The target is a DUF3630 family protein from Comamonas.

Target sequence: MLDYLDFDTSDDGEGCTSLDAMAYAKAAHWPALLTEVTQLLAWCSNAFGTPGPLEDGHAWDLDLQLQSDAGDALDVQWDARGRLLLAPDAAQHSALQLSLTLSGPDPFAQQVLQQFVGESP

Starting binder sequence: LLSVEELIRLFKQELPRAQGERASIEALARQFGAEVEFPSDHRVYIYVRDPETGRYERFSYTYIGANQ

The two are predicted to dock like this:
């Protein structure tokens, strides 16, 4: 069950699906949001392996973007040890916006939704 | 004329400046010709009109800890 992230689903019509979510949060709520993101990405990594381009043999891919409330892009990465790494200056901002896309074959997206949203085929 | 995908990208770039305030999100939506729906206290559905088809593309946005 996700408290913060809400997925928009996009089907490419060729057997792949993207799940997109965006969340803006003030600094007091960042730890809870980041915990939810970490739980989601750790589950995907454990169930499907390291994310990366599907053409390179990965079972799913991940795109993370972070923005300040002024709209400036800040660095964010999901590392191989299962940690979210944020730009050092992220703590200077009173609020941040996180954008996240999970993509993969339709069964990947269906399993993510079943695990975190409770949707069942 | 910008595609709906480019309009959504630009809207998403501007969203943090609204600081999670409903009135500011509504004002931004008006600048983009978009419609908004607030299903709860911390979520908004944003409908961006595709200028080529006239149809709307939706994305959701969560805003937490801002004034409501």

Every structure and outcome here is a computed prediction, not a laboratory measurement.

What happens when the binder's first helix takes two edits, Gln13 to Glu and Leu15 to Ile? Predicted binding is about the same, so the starting design remains the template, the base for further edits. Position 13 gives up a faint contact with target Gln67, and position 15 still only grazes target Gln97. Binder Pro16 also loses touch with Gln67, apparently at little cost.

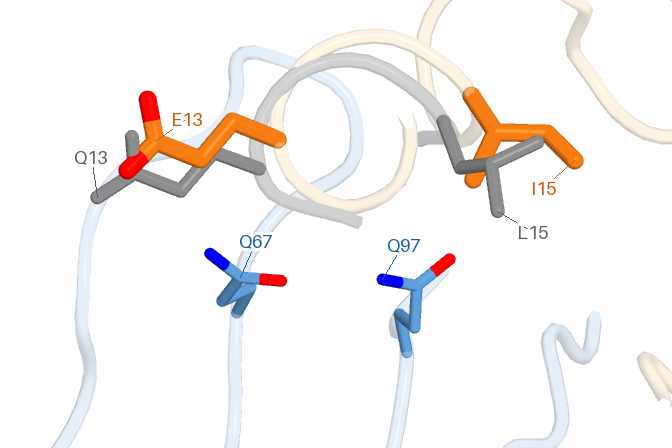
Gln13 to Glu and Leu15 to Ile near target Gln67 and Gln97, with old side chains gray, new ones orange and target residues blue. The close-ups each come from a single predicted structure, whose polar contacts are dashed; the text goes by what most predictions agree on, which may be fewer bonds.

How about Ser60 to Asn with Tyr61 to Phe, in the binder's third strand? This candidate is expected to reduce affinity and is dropped. Asn60 adds hydrogen bonds to target Asp8 and the backbone of Phe7. Phe61 still lies against target Met22, Tyr24 and Gln97, but lacks the hydroxyl that bonded to Gln97. That loss may outweigh the additions, though either edit could be responsible.

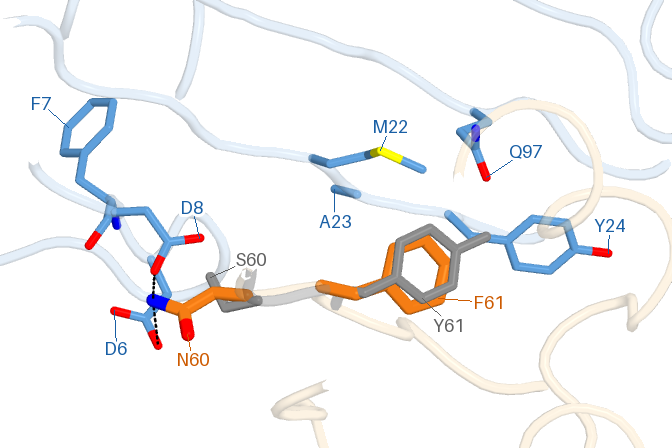
Ser60 to Asn and Tyr61 to Phe, with target Asp6, Phe7, Asp8, Met22, Tyr24 and Gln97.

What comes of Pro16 to Val in the first helix, with Asn67 to Asp in a loop? A predicted gain makes this the new template. Val16 keeps proline's contacts with target Asp69 and Gln97, trades Gln67 for Tyr24, and makes a backbone hydrogen bond to Gln97. Position 67 of the binder has no lasting target contact either way, so valine is the likelier contributor, although it is not tested alone.

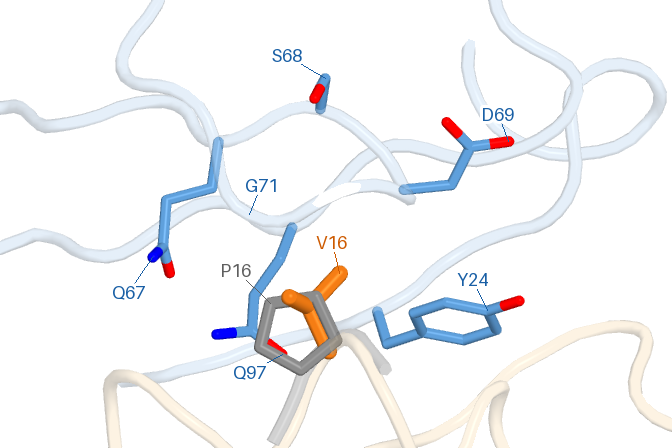
Pro16 to Val among target Tyr24, Gln67, Asp69 and Gln97.

How does the third strand respond to Phe59 to Tyr and Thr62 to Ile? Predicted binding is far weaker, and the template stands. The candidate cannot be placed reliably on the target, so only the old contacts offer clues. Phe59 merely brushes target Asp8, whereas Thr62 pairs its backbone with target Met22 and Tyr24, touches Tyr4 and Ala23, and hydrogen-bonds to the Tyr4 backbone. Isoleucine has no hydroxyl for that last bond.

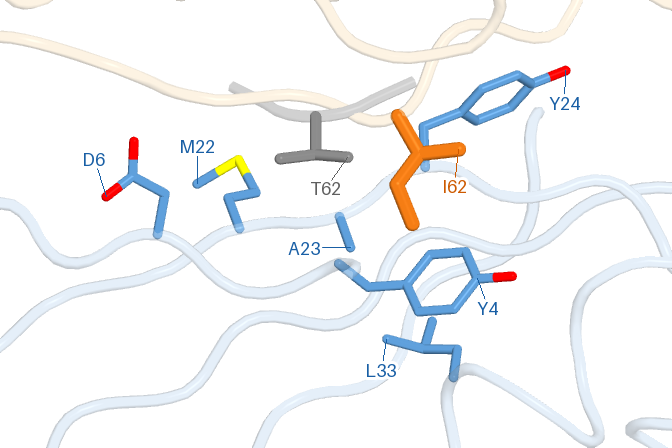
Thr62 to Ile, with target Tyr4, Met22, Ala23 and Tyr24.

And Leu15 to Ile combined with Thr62 to Trp? The pair brings a large predicted loss and is set aside. Ile15 reaches target Tyr24, and Trp62 spreads onto Ala25 and His29, but position 62 loses its hydrogen bonds to target Tyr4 and Met22. Binder Val16 and Gln19 lose backbone hydrogen bonds too. The bulky ring may be pushing the binder out of its close fit.

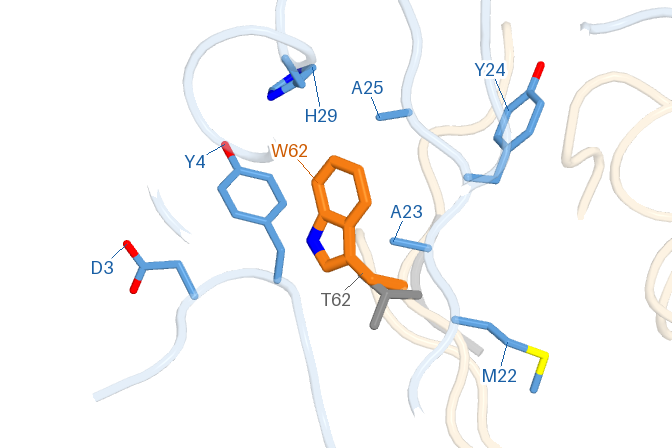
Thr62 to Trp beside target Tyr4, Met22, Ala25 and His29.

What do Ile64 to Leu and Gly65 to Ser do where the third strand runs into a loop? They are expected to enhance affinity, and both enter the template. Like isoleucine, Leu64 nestles against target Tyr4, Ala25 and His29 while pairing its backbone with Tyr24 and Lys26. Ser65 rests on target Lys26, which glycine only skimmed. That fuller contact or leucine's shape could explain the gain.

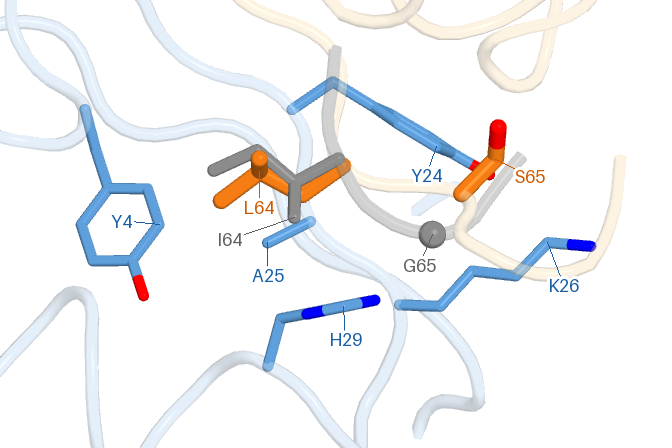
Ile64 to Leu and Gly65 to Ser, with target Tyr4, Ala25, Lys26 and His29.

What is the effect of Thr62 to Phe alone? Predicted binding weakens, so threonine stays. Phenylalanine preserves the backbone pairing and the contacts with target Tyr4 and Ala23, but not the hydrogen bond to the Tyr4 backbone. Nearby, binder Ser60 switches its side-chain bond from target Asp6 to Asp8. This single edit suggests that a small hydroxyl-bearing residue suits the site better than extra hydrophobic surface.

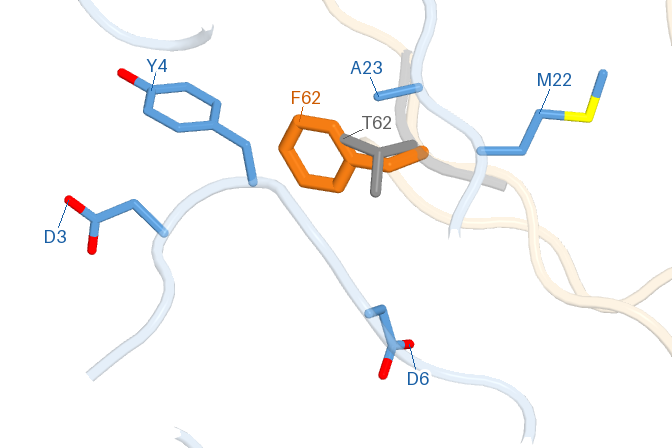
Thr62 to Phe near target Tyr4, Asp6, Met22 and Ala23.

How does Thr62 to Ile fare alongside Leu64 to Ile? Affinity is expected to fall sharply, and neither edit is kept. Position 64 retains its contacts. Ile62 keeps its backbone pairing and touches target Asp6, but loses the bond to the Tyr4 backbone, as does binder Arg43. Since isoleucine branches like threonine, the missing hydroxyl is again a suspect, though the reversal at 64 may contribute.

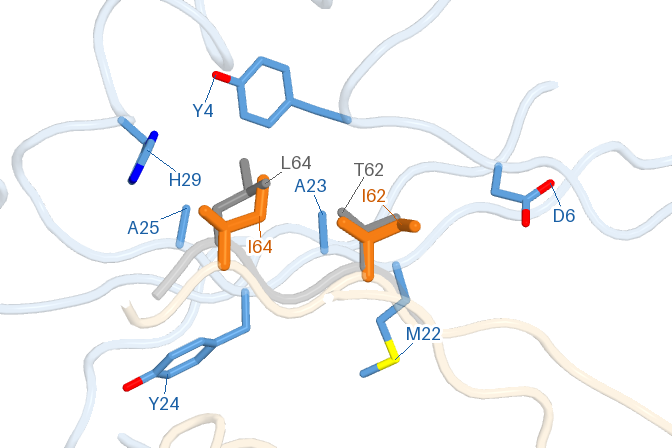
Thr62 to Ile and Leu64 to Ile, with target Tyr4, Asp6, Ala23, Ala25 and His29.

What if the edits are Leu64 to Lys and Ser65 to Pro? The predicted loss is large, leaving the template unchanged. Lys64 only grazes target Tyr24, with leucine's packing and backbone pairing gone. Pro65 sits against target Tyr4 and His29 instead of Lys26, and binder Tyr63 leaves Tyr24. The strand's end seems to slip out of place, perhaps through the new charge, proline's restricted backbone, or both.

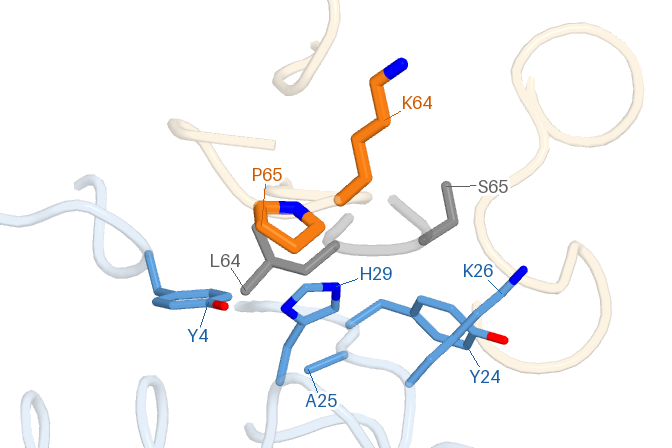
Leu64 to Lys and Ser65 to Pro among target Tyr4, Tyr24, Lys26 and His29.

Where does Tyr63 to Leu, in the third strand, lead? To stronger predicted binding and a new template. Both side chains lean on target Tyr24. Elsewhere, the backbone of binder Ala66 gains a hydrogen bond to target His29, while Val16 loses its bond to Gln97. The smaller leucine may let the following loop settle against the target.

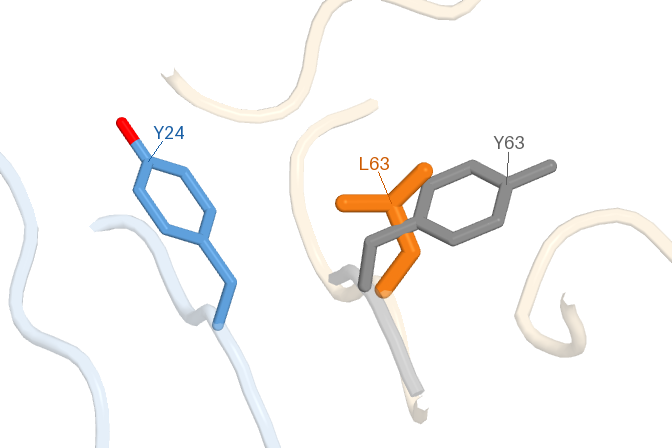
Tyr63 to Leu next to target Tyr24.

What about Val16 to Glu together with Arg43 to Phe, in the binder's second strand? This candidate is expected to reduce affinity greatly and is discarded. No dependable bound arrangement emerges. In the template, Arg43 forms a salt bridge with target Asp6 and bonds to the Tyr4 backbone, neither of which a phenylalanine side chain can do. Glu16 would also put negative charge near target Asp69, so either edit could be costly.

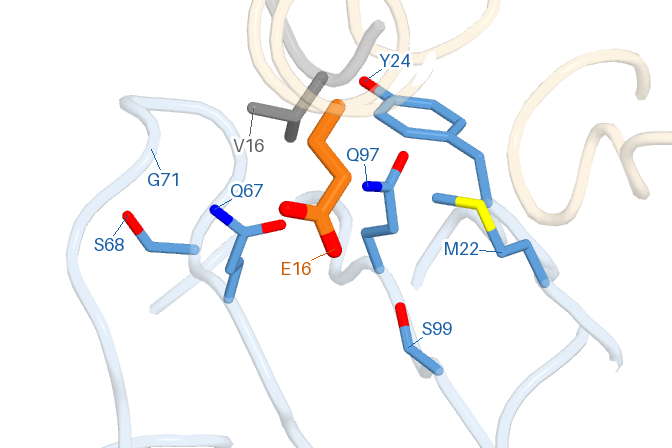
Val16 to Glu, overlaid on the template's pose, with target Tyr24, Gln67 and Gln97.

Does Val16 to Leu make a difference? Predicted affinity hardly moves, and valine is retained. Leucine still meets target Tyr24 and Gln97, exchanging Asp69 for Gln67. This helix position appears to accept a somewhat larger hydrophobic side chain without profiting from it.

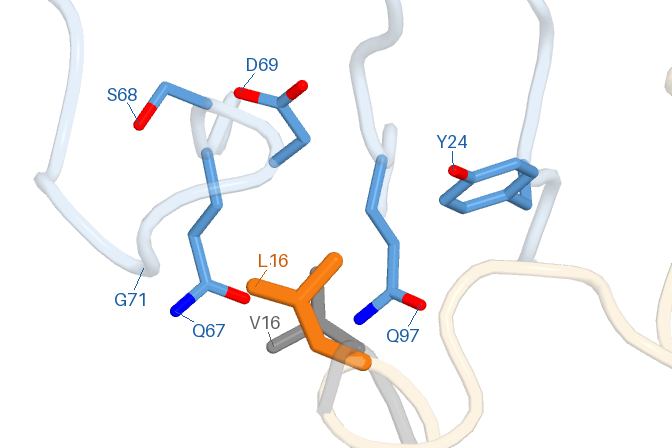
Val16 to Leu among target Tyr24, Gln67, Asp69 and Gln97.

What does Phe59 to Tyr do by itself? It gives a predicted loss, so the template keeps phenylalanine. Tyrosine presses against target Asp8, where the old ring made only glancing contact. The contacts do not explain why this closer approach fares worse.

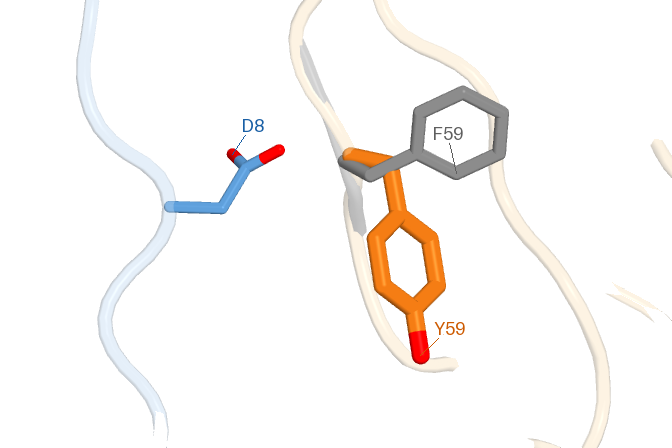
Phe59 to Tyr beside target Asp8.

How do Phe11 to Leu in the first helix and Gln68 to Asn at the binder's tail play out? Binding is predicted to stay about level, and the edits are not adopted. Neither position holds a consistent target contact before or after. The bond from binder Ala66 to target His29 disappears, which suggests it is dispensable.

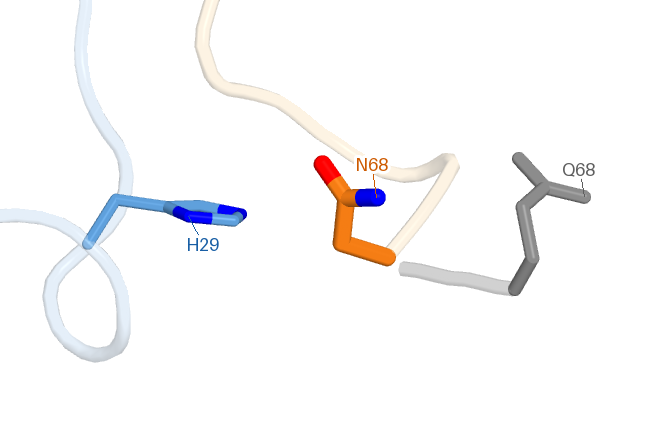
Gln68 to Asn, shown with target His29.

What happens with Leu64 to Lys on its own? Predicted binding is much weaker, and leucine stays. This time lysine preserves the backbone pairing and the contacts with target Tyr4, Ala25 and His29. However, binder Arg43 loses its bond to Tyr4, and Ser60 shifts its side-chain bond from Asp6 to Asp8. A plausible cost is partly burying a charge in a site that suits a hydrophobic group.

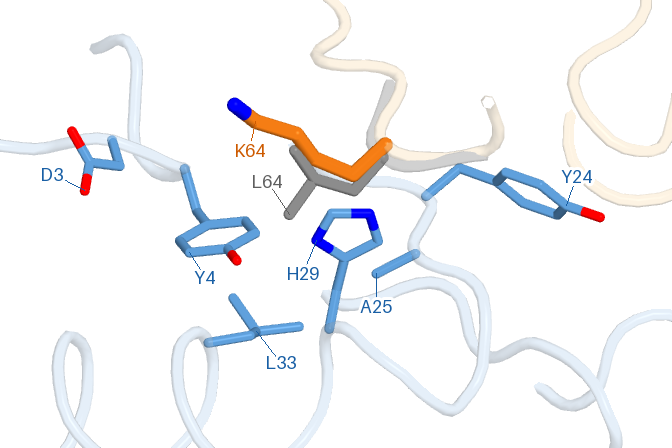
Leu64 to Lys, with target Tyr4, Ala25, His29 and Leu33.

What follows from Val16 to Thr plus Ser60 to Arg? A steep predicted loss rules the pair out. Arg60 forms salt bridges with target Asp6 and Asp8 in place of serine's hydrogen bond to Asp6, while the more polar Thr16 loses contact with target Tyr24. Lost hydrophobic contact or arginine's bulk may be at fault. In either case, new salt bridges do not guarantee a better design.

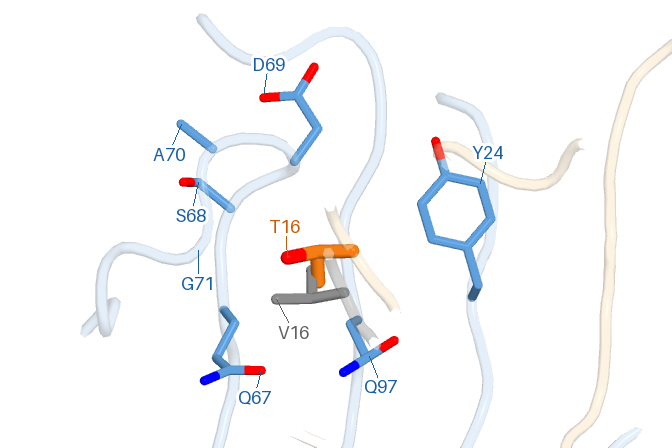
Val16 to Thr near target Tyr24, Asp69 and Gln97.

How does Gln19 to Phe, in the loop after the first helix, turn out? It is expected to reduce affinity substantially and is not carried forward. Phe19 touches target Asp69, but the backbone hydrogen bond from position 19 to target Tyr24 is gone, and binder Val16 parts from both Tyr24 and Asp69. The ring may displace the helix end from its patch.

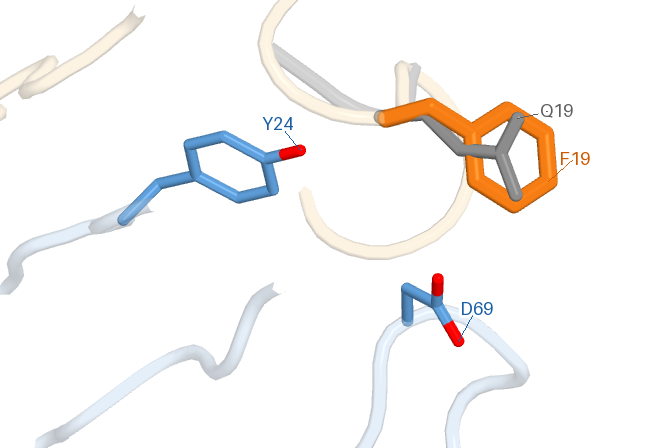
Gln19 to Phe, with target Tyr24 and Asp69.

The best design overall carries Pro16 to Val, Tyr63 to Leu, Ile64 to Leu, Gly65 to Ser and Asn67 to Asp. Its interface is modelled with confidence, and its predicted binding is far stronger than the starting design's.

Final binder sequence: LLSVEELIRLFKQELVRAQGERASIEALARQFGAEVEFPSDHRVYIYVRDPETGRYERFSYTLLSADQ

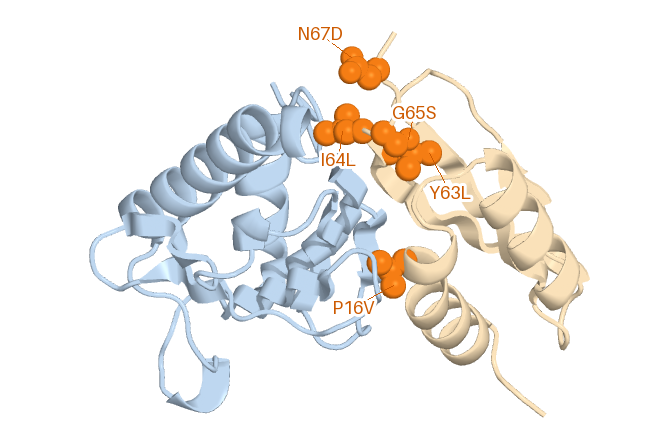
The final complex, with the target pale blue, the binder pale orange and side chains that differ from the start as orange spheres.

For this target, the predictions favor a binder strand whose positions 62 and 64 pair backbone to backbone with target Met22, Tyr24 and Lys26. Position 62 does best as threonine, whose hydroxyl reaches the target's Tyr4 backbone, and position 64 as a hydrophobic residue such as leucine. Leucine is also preferred to tyrosine at 63, against target Tyr24. Binder Ser60, Tyr61 and Ser65 complete this stretch, though their support comes only from paired edits.

Around the strand, the favored designs have valine or leucine at 16 against target Tyr24, glutamine at 19, and Arg43 paired with target Asp6. The predictions argue against hydrophobic replacements for Thr62, lysine at 64, tyrosine at 59 and phenylalanine at 19. Glu16, Thr16, Phe43, Arg60 and Pro65 also warrant caution, since each appears in a pair with a large predicted loss. Added contacts tend not to pay when they come at the expense of the existing hydrogen bonds and hydrophobic fit.